Designing a nanobody against a DUF465 domain protein

A histidine sat among acidic and hydrophobic side chains on the helical face of the target, a DUF465 domain-containing protein from Hyphomonadaceae. The binder was a 113-residue nanobody. All structures and binding outcomes described here are computer predictions, not measurements.

Target sequence: MAHSFAGLAGEFPTAVPEIFELASIDPVFAHLAEAFEEITQVLAEAETSIEDVTPQDRRALEARRAELRAQLYTALCNVTGDDRWCDEAAAGTEGPSPPPLPRRSAA

Starting nanobody: QVQLQESGGGLVQPGGSLRLSCAASGTYPKLNAAGWYRQAPGKERELVASITSRGRTRYAESVEGRFTISRDNVKNTLYLQMNSLKPEDTAMYYCRDDIFGSWGQGTQVTVSS

Predicted starting complex, target first:
Amino acid sequence: MAHSFAGLAGEFPTAVPEIFELASIDPVFAHLAEAFEEITQVLAEAETSIEDVTPQDRRALEARRAELRAQLYTALCNVTGDDRWCDEAAAGTEGPSPPPLPRRSAA
Amino acid sequence: QVQLQESGGGLVQPGGSLRLSCAASGTYPKLNAAGWYRQAPGKERELVASITSRGRTRYAESVEGRFTISRDNVKNTLYLQMNSLKPEDTAMYYCRDDIFGSWGQGTQVTVSS
Repeated sequence: MAHSFAGLAGEFPTAVPEIFELASIDPVFAHLAEAFEEITQVLAEAETSIEDVTPQDRRALEARRAELRAQLYTALCNVTGDDRWCDEAAAGTEGPSPPPLPRRSAA
Repeated sequence: QVQLQESGGGLVQPGGSLRLSCAASGTYPKLNAAGWYRQAPGKERELVASITSRGRTRYAESVEGRFTISRDNVKNTLYLQMNSLKPEDTAMYYCRDDIFGSWGQGTQVTVSS
């Protein structure tokens, strides 16, 4: 119950309803969101020495988390058209782009 | 980092079963969030199944009820049990670690009538 998307809620506090709605119908989005949460947990455990993560792997995880954040903003932008999320998606990405998520019609 | 190696693909008749394996190695070989993807010729790679650290699973609609993802945390191995295979399941199947975004090399599954 207190376990779904808490890290995402901290990063996207005004998008929580949209995150839950999109995750409930789009397994690709749900998977990306869950990966973001898992990386956030691993990094938190590495910070407190609960998890043994090399410095090189920690940097790679931070980069991966940032990439997932950008992908999640892109998905939210595509669904909502909200400039706040669309502006963040445009600012956040380096390297090869992931495949775009399927568009949702507004309902 | 994590390195991934898939195995278990092959040729099977419609209605048959296969079990795919994905072995993880490297400096962080834990499969906390991982999934199976597939790519048929001329198509984009699509998510087939995923599993989280807590064991929550998700499936593409086209495979739900027929495929089962599972993980062995002792062996650091991800599995995909594929039952009731259909010709449209023919594809290269890839394991992915979602923590680092690493891909395996893939294993071919061919379902021929």

Residues are numbered sequentially along each chain, not by an antibody scheme. In the starting model, that histidine, H31, touched the binder's framework, CDR2 and CDR3, while CDR1 reached a target loop at E51 and V53. Each variant carried one substitution in the binder and was compared with the reference, the best design up to that point.

1. S53I in CDR2 was predicted to impair binding severely. The serine had hydrogen-bonded to the target's E38 through both backbone and side chain. The variant could not be placed with confidence, so its contacts are unknown, but a branched, nonpolar side chain plausibly suited this acidic neighbor poorly.

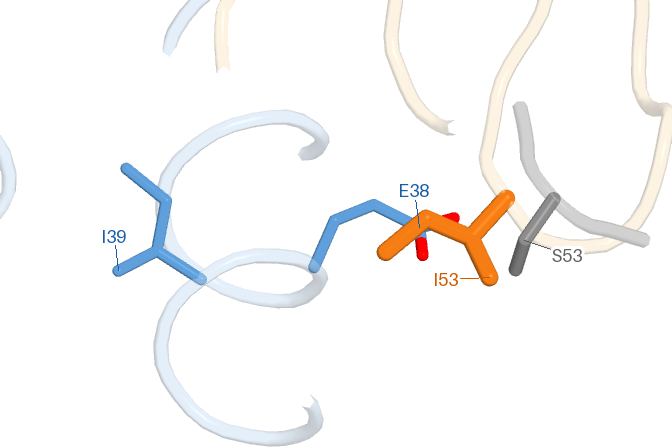
S53I near target E38 and I39, with the variant laid onto the reference pose and the old side chain gray, the new one orange and target residues blue. Here and below, any dashes link polar atoms that lie close in one sampled model; a bond that most other predictions lack is treated as absent in the text.

2. I99F in CDR3 left predicted affinity about the same. Phenylalanine kept the isoleucine's packing against target E38, I39 and L61 and added V42. The binder's Y37 and L47, however, lost their contacts with target H31, which may have offset the gain.

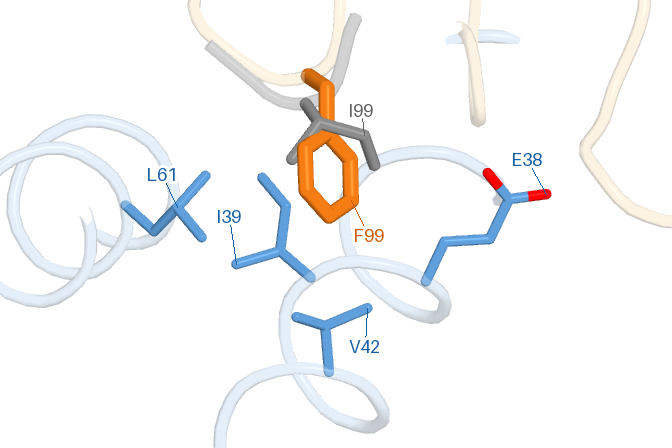
I99F with target E38, I39, V42 and L61.

3. With S50N in CDR2, predicted binding hardly changed. Serine had packed against target H31 and hydrogen-bonded to it, whereas asparagine only grazed H31 and E34. That hydrogen bond therefore seemed dispensable.

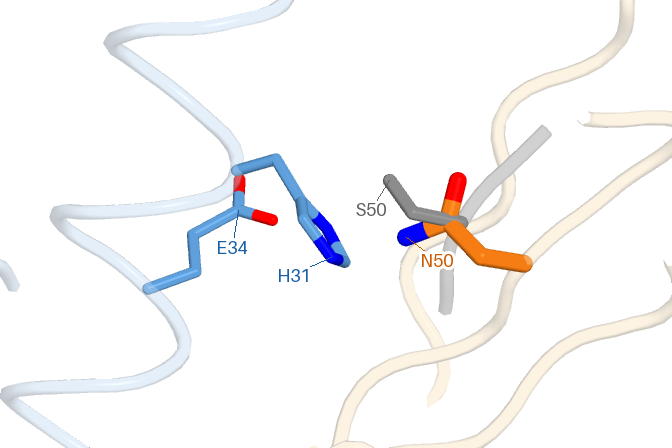
S50N beside target H31 and E34.

4. S53R in CDR2 made little difference to predicted affinity. Arginine gave up the serine's side-chain hydrogen bond to target E38 but kept the backbone one, packed against E38 and formed a salt bridge with target E45. Taken with the isoleucine result, this suggested that polarity or shape mattered more here than size.

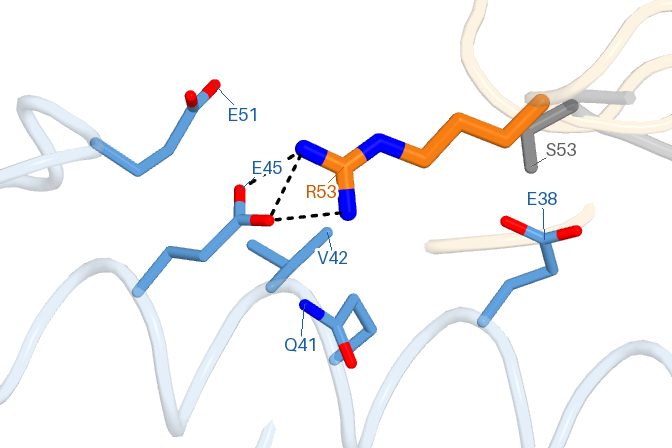
S53R with target E38, V42, E45 and their neighbors.

5. D98K in CDR3 was predicted to diminish binding. Aspartate had packed against target H31 and made hydrogen bonds to it and, through the backbone, to target R64. Lysine instead paired with target E34, the pose shifted, and the binder's Q1, T27 and Y28 lost hydrogen bonds. A positive charge was probably unwelcome near R64, which already lay close to the binder's R96.

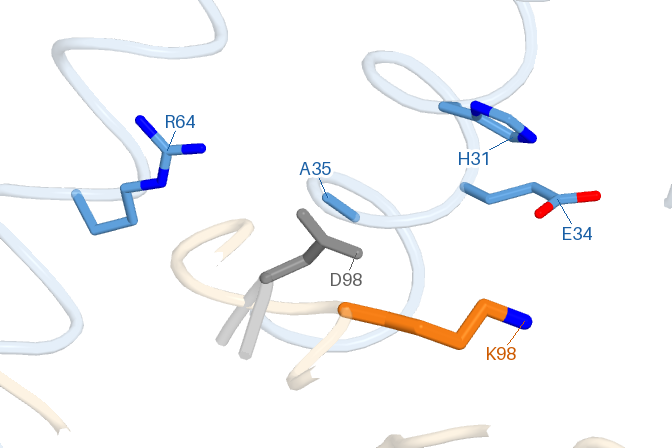
D98K among target H31, E34, A35 and R64.

6. Predicted affinity held roughly steady with R58A in CDR2. Arginine had packed against target A30 and E34 and formed a salt bridge with the latter; alanine made no lasting contact. Salt bridges at an interface's edge compete with water, which may explain the small cost.

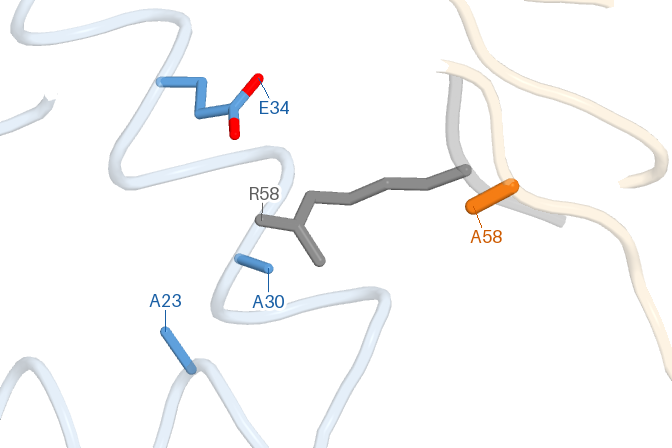
R58A near target A23, A30 and E34.

7. I99W in CDR3 had no clear effect on predicted binding. Like phenylalanine, tryptophan added target V42 to the isoleucine's contacts with E38, I39 and L61. The pose shifted, and the binder's Y37 and L47 again lost touch with target H31. The patch apparently accommodated extra bulk without rewarding it.

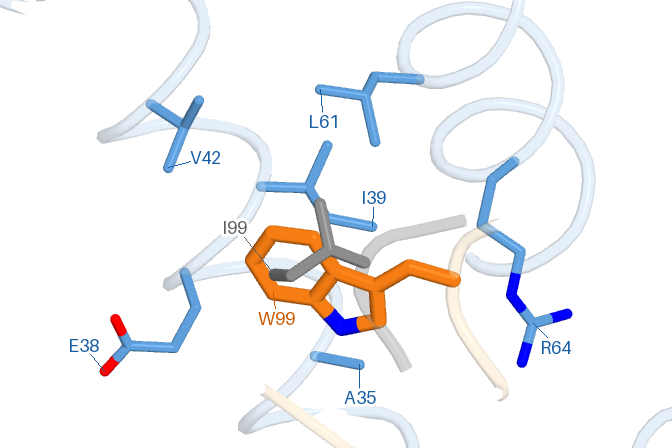
I99W with target E38, I39, V42, L61 and nearby residues.

8. R54S in CDR2 left predicted binding essentially unchanged. Arginine had rested against H3, near the target's N-terminus, and serine found no consistent partner. This outlying contact seemed to contribute little.

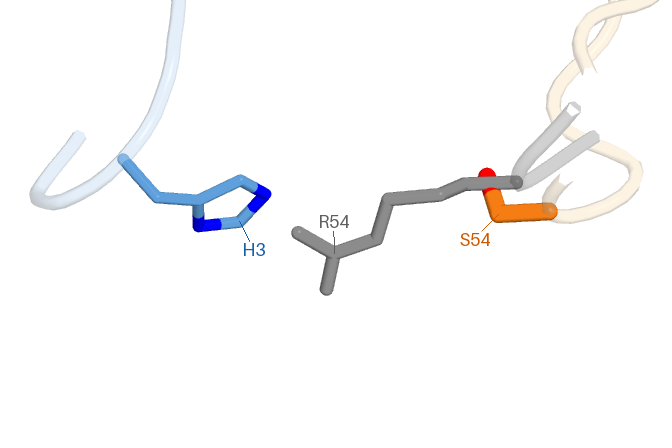
R54S near target H3.

9. Predicted affinity increased with D98E in CDR3. Glutamate preserved the aspartate's contacts with target H31 and its backbone hydrogen bond to target R64, and added a salt bridge with R64. The extra methylene probably brought the carboxylate within better reach of that arginine, a reading consistent with the lysine result. Although the binder's Y37 lost its hydrogen bond to target H31, this variant became the reference.

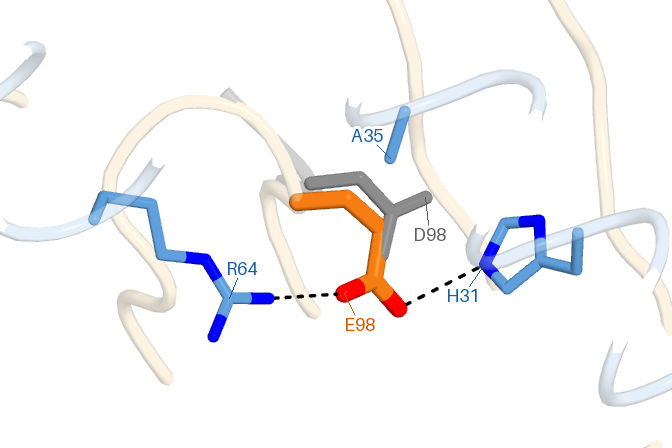
D98E with target H31, A35 and R64.

10. The Y28K variant, in CDR1, was predicted to bind more weakly. Tyrosine had packed against target V42, E51 and V53 and hydrogen-bonded to E51. Lysine made only a hydrogen bond to the backbone of target D52. The pose shifted, breaking the bonds from the binder's Q1 and T27 to target D57 and from its K30 to target E51. A charge complementary to this acidic loop apparently could not replace the ring.

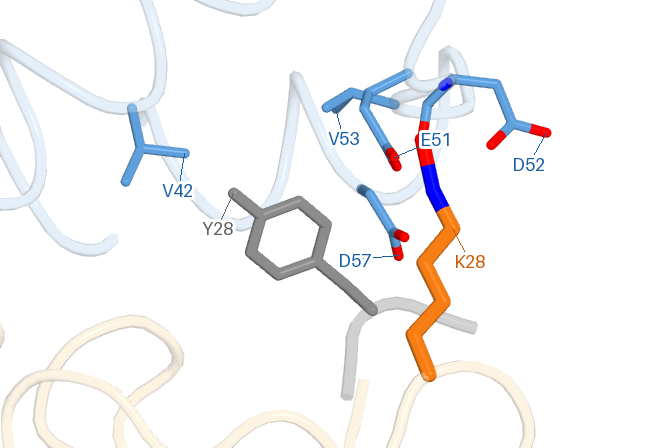
Y28K with target V42, E51, D52, V53 and D57.

11. I99L in CDR3 was predicted to boost binding. Leucine kept the packing against target I39 and L61 but no longer touched E38. Meanwhile the binder's A33 gained a backbone hydrogen bond to target E38, and its Q1 settled against target A60. Moving the side-chain branch away from the backbone may have let the surfaces seat better. The new reference carried both D98E and I99L.

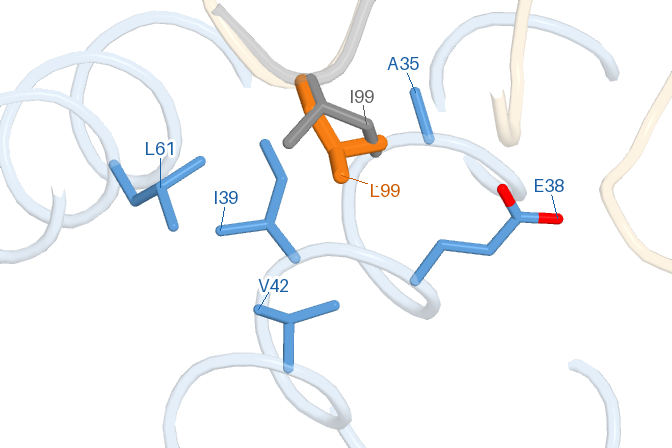
I99L with target A35, E38, I39, V42 and L61.

12. With G35E in CDR1, predicted affinity decreased sharply. Glycine had scarcely reached target H31, while glutamate packed against it and formed a hydrogen bond. However, the binder's A33, L47 and S50 lost their packing against target A35, V28 and H31, respectively. The new side chain probably crowded this area or buried a poorly compensated charge.

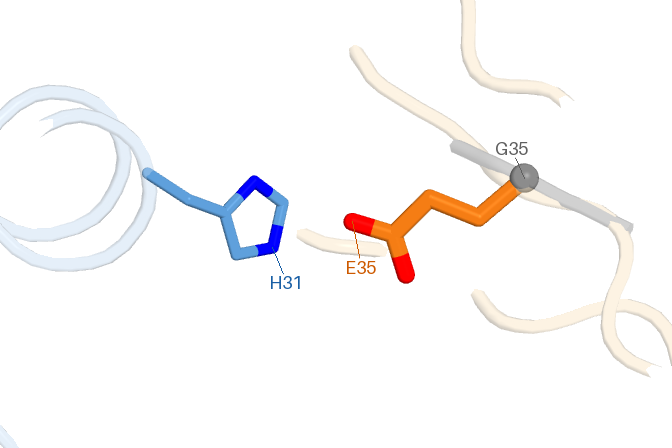
G35E beside target H31, with the reference binder laid onto the variant's pose.

13. Y28Q in CDR1 was predicted to diminish binding greatly. The tyrosine's hydrogen bond to target E51 and packing against E51 and V53 gave way to a hydrogen bond with the backbone of D52. The binder's K30 again lost its salt bridge to target E51. Both flexible, polar replacements thus pointed to the tyrosine as a likely anchor for CDR1.

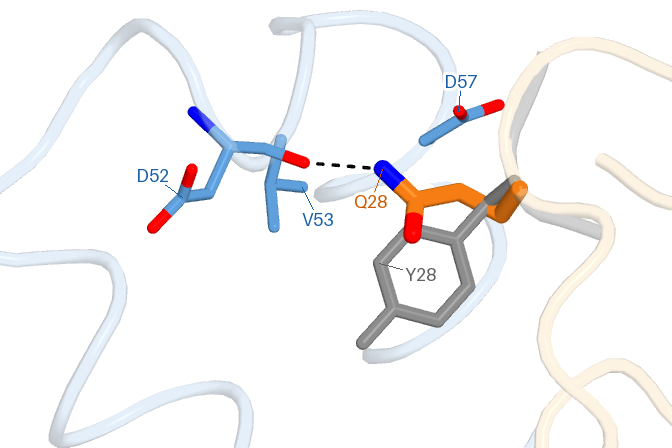
Y28Q near target D52, V53 and D57, with the reference binder laid onto the variant's pose.

14. The F100Y variant, in CDR3, was predicted to bind far more weakly. Phenylalanine had lain against target D57, A60 and L61. No reliable pose emerged with tyrosine, so any explanation is tentative, but the added hydroxyl may have lacked room or a bonding partner.

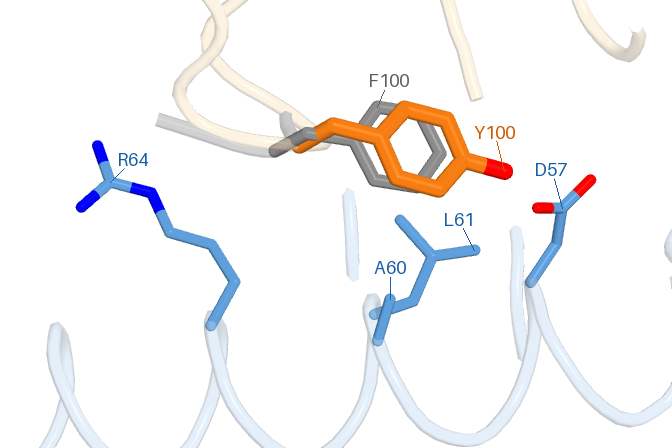
F100Y with target D57, A60, L61 and R64.

15. L99R in CDR3 was predicted to impair binding heavily. Leucine had packed against target I39 and L61; arginine touched E38 and I39, lost L61 and formed no salt bridge. Every hydrophobic residue tried here had reached L61, suggesting that this patch needed a nonpolar partner.

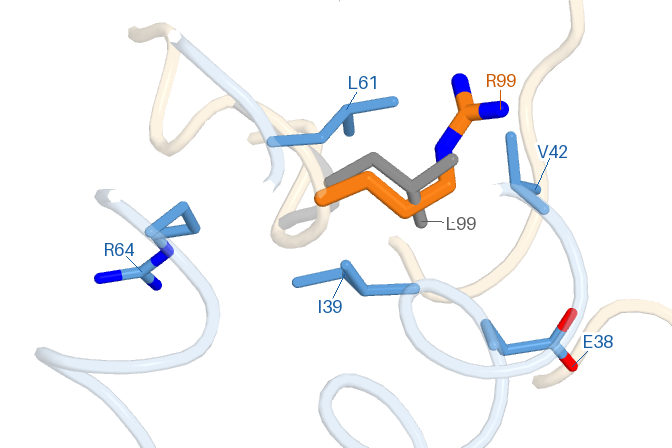
L99R among target E38, I39, V42, L61 and R64.

16. R56Y in CDR2 produced no appreciable change in predicted affinity. Arginine had only brushed target E34, and tyrosine leaned against target H3 instead. As at binder position 54, contact with the target's N-terminal end seemed to matter little.

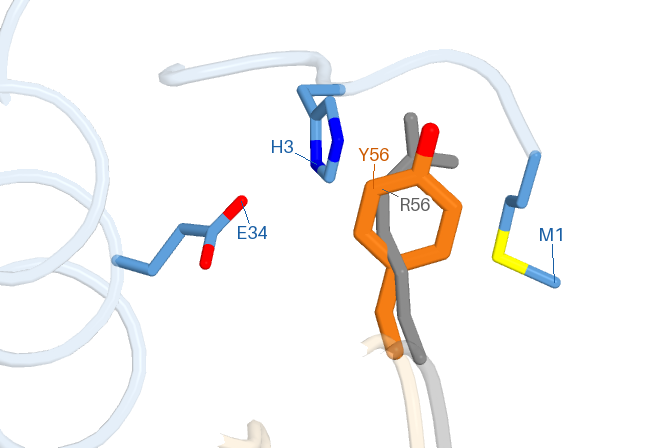
R56Y near target M1, H3 and E34.

17. Predicted binding stayed much the same with P29S in CDR1. Neither residue made a persistent contact with the target, and the loop apparently did not depend on the proline's rigidity.

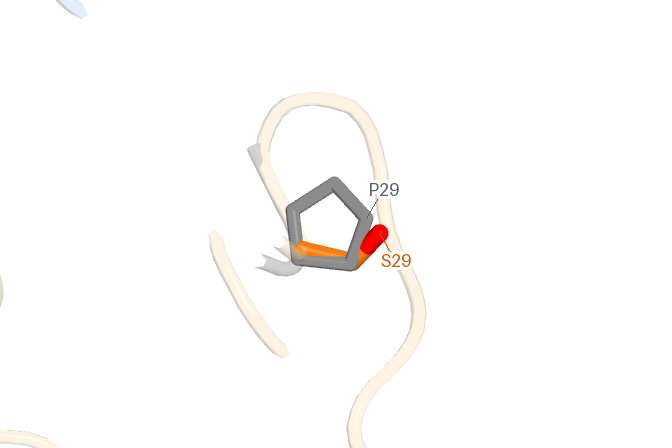
P29S, with the reference binder laid onto the variant's pose and no target residue near enough to draw.

The best design overall was variant 11, carrying D98E and I99L. It was predicted to bind far more tightly than the starting nanobody, although its modelled interface was only moderately confident.

Final nanobody: QVQLQESGGGLVQPGGSLRLSCAASGTYPKLNAAGWYRQAPGKERELVASITSRGRTRYAESVEGRFTISRDNVKNTLYLQMNSLKPEDTAMYYCRDELFGSWGQGTQVTVSS

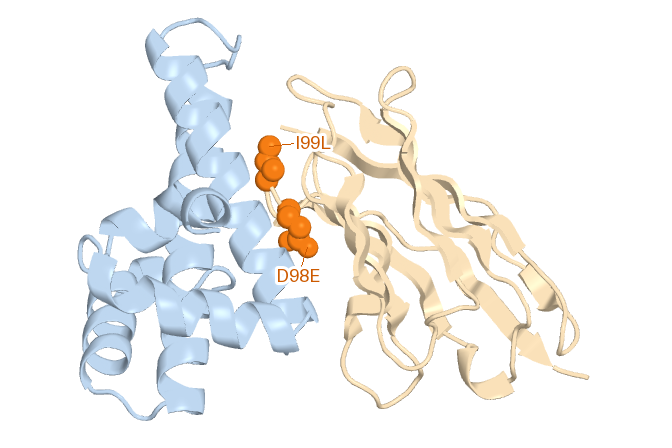
The final complex, with the target pale blue, the binder pale orange and the side chains that differ from the start shown as orange spheres.

For this target, the predictions favored an interface carried by three adjacent CDR3 residues and a CDR1 tyrosine. Binder position 98 did best with glutamate, which spanned target H31 and R64. Position 99 needed a hydrophobic side chain against target I39 and L61, with leucine preferred and aromatics no better than isoleucine. Position 100 favored phenylalanine against target D57, A60 and L61, and position 28 favored tyrosine against target E51 and V53.

Elsewhere in the binder, position 35 was best left as glycine, and position 53 accepted serine or arginine beside target E38. Positions 29, 50, 54, 56 and 58 tolerated the one substitution tried at each. The predictions argued against positive charge at 98 or 99, tyrosine at 100, lysine or glutamine at 28, glutamate at 35 and isoleucine at 53. They favored small refinements of fit in CDR3 over added bulk or extra contacts at the edge.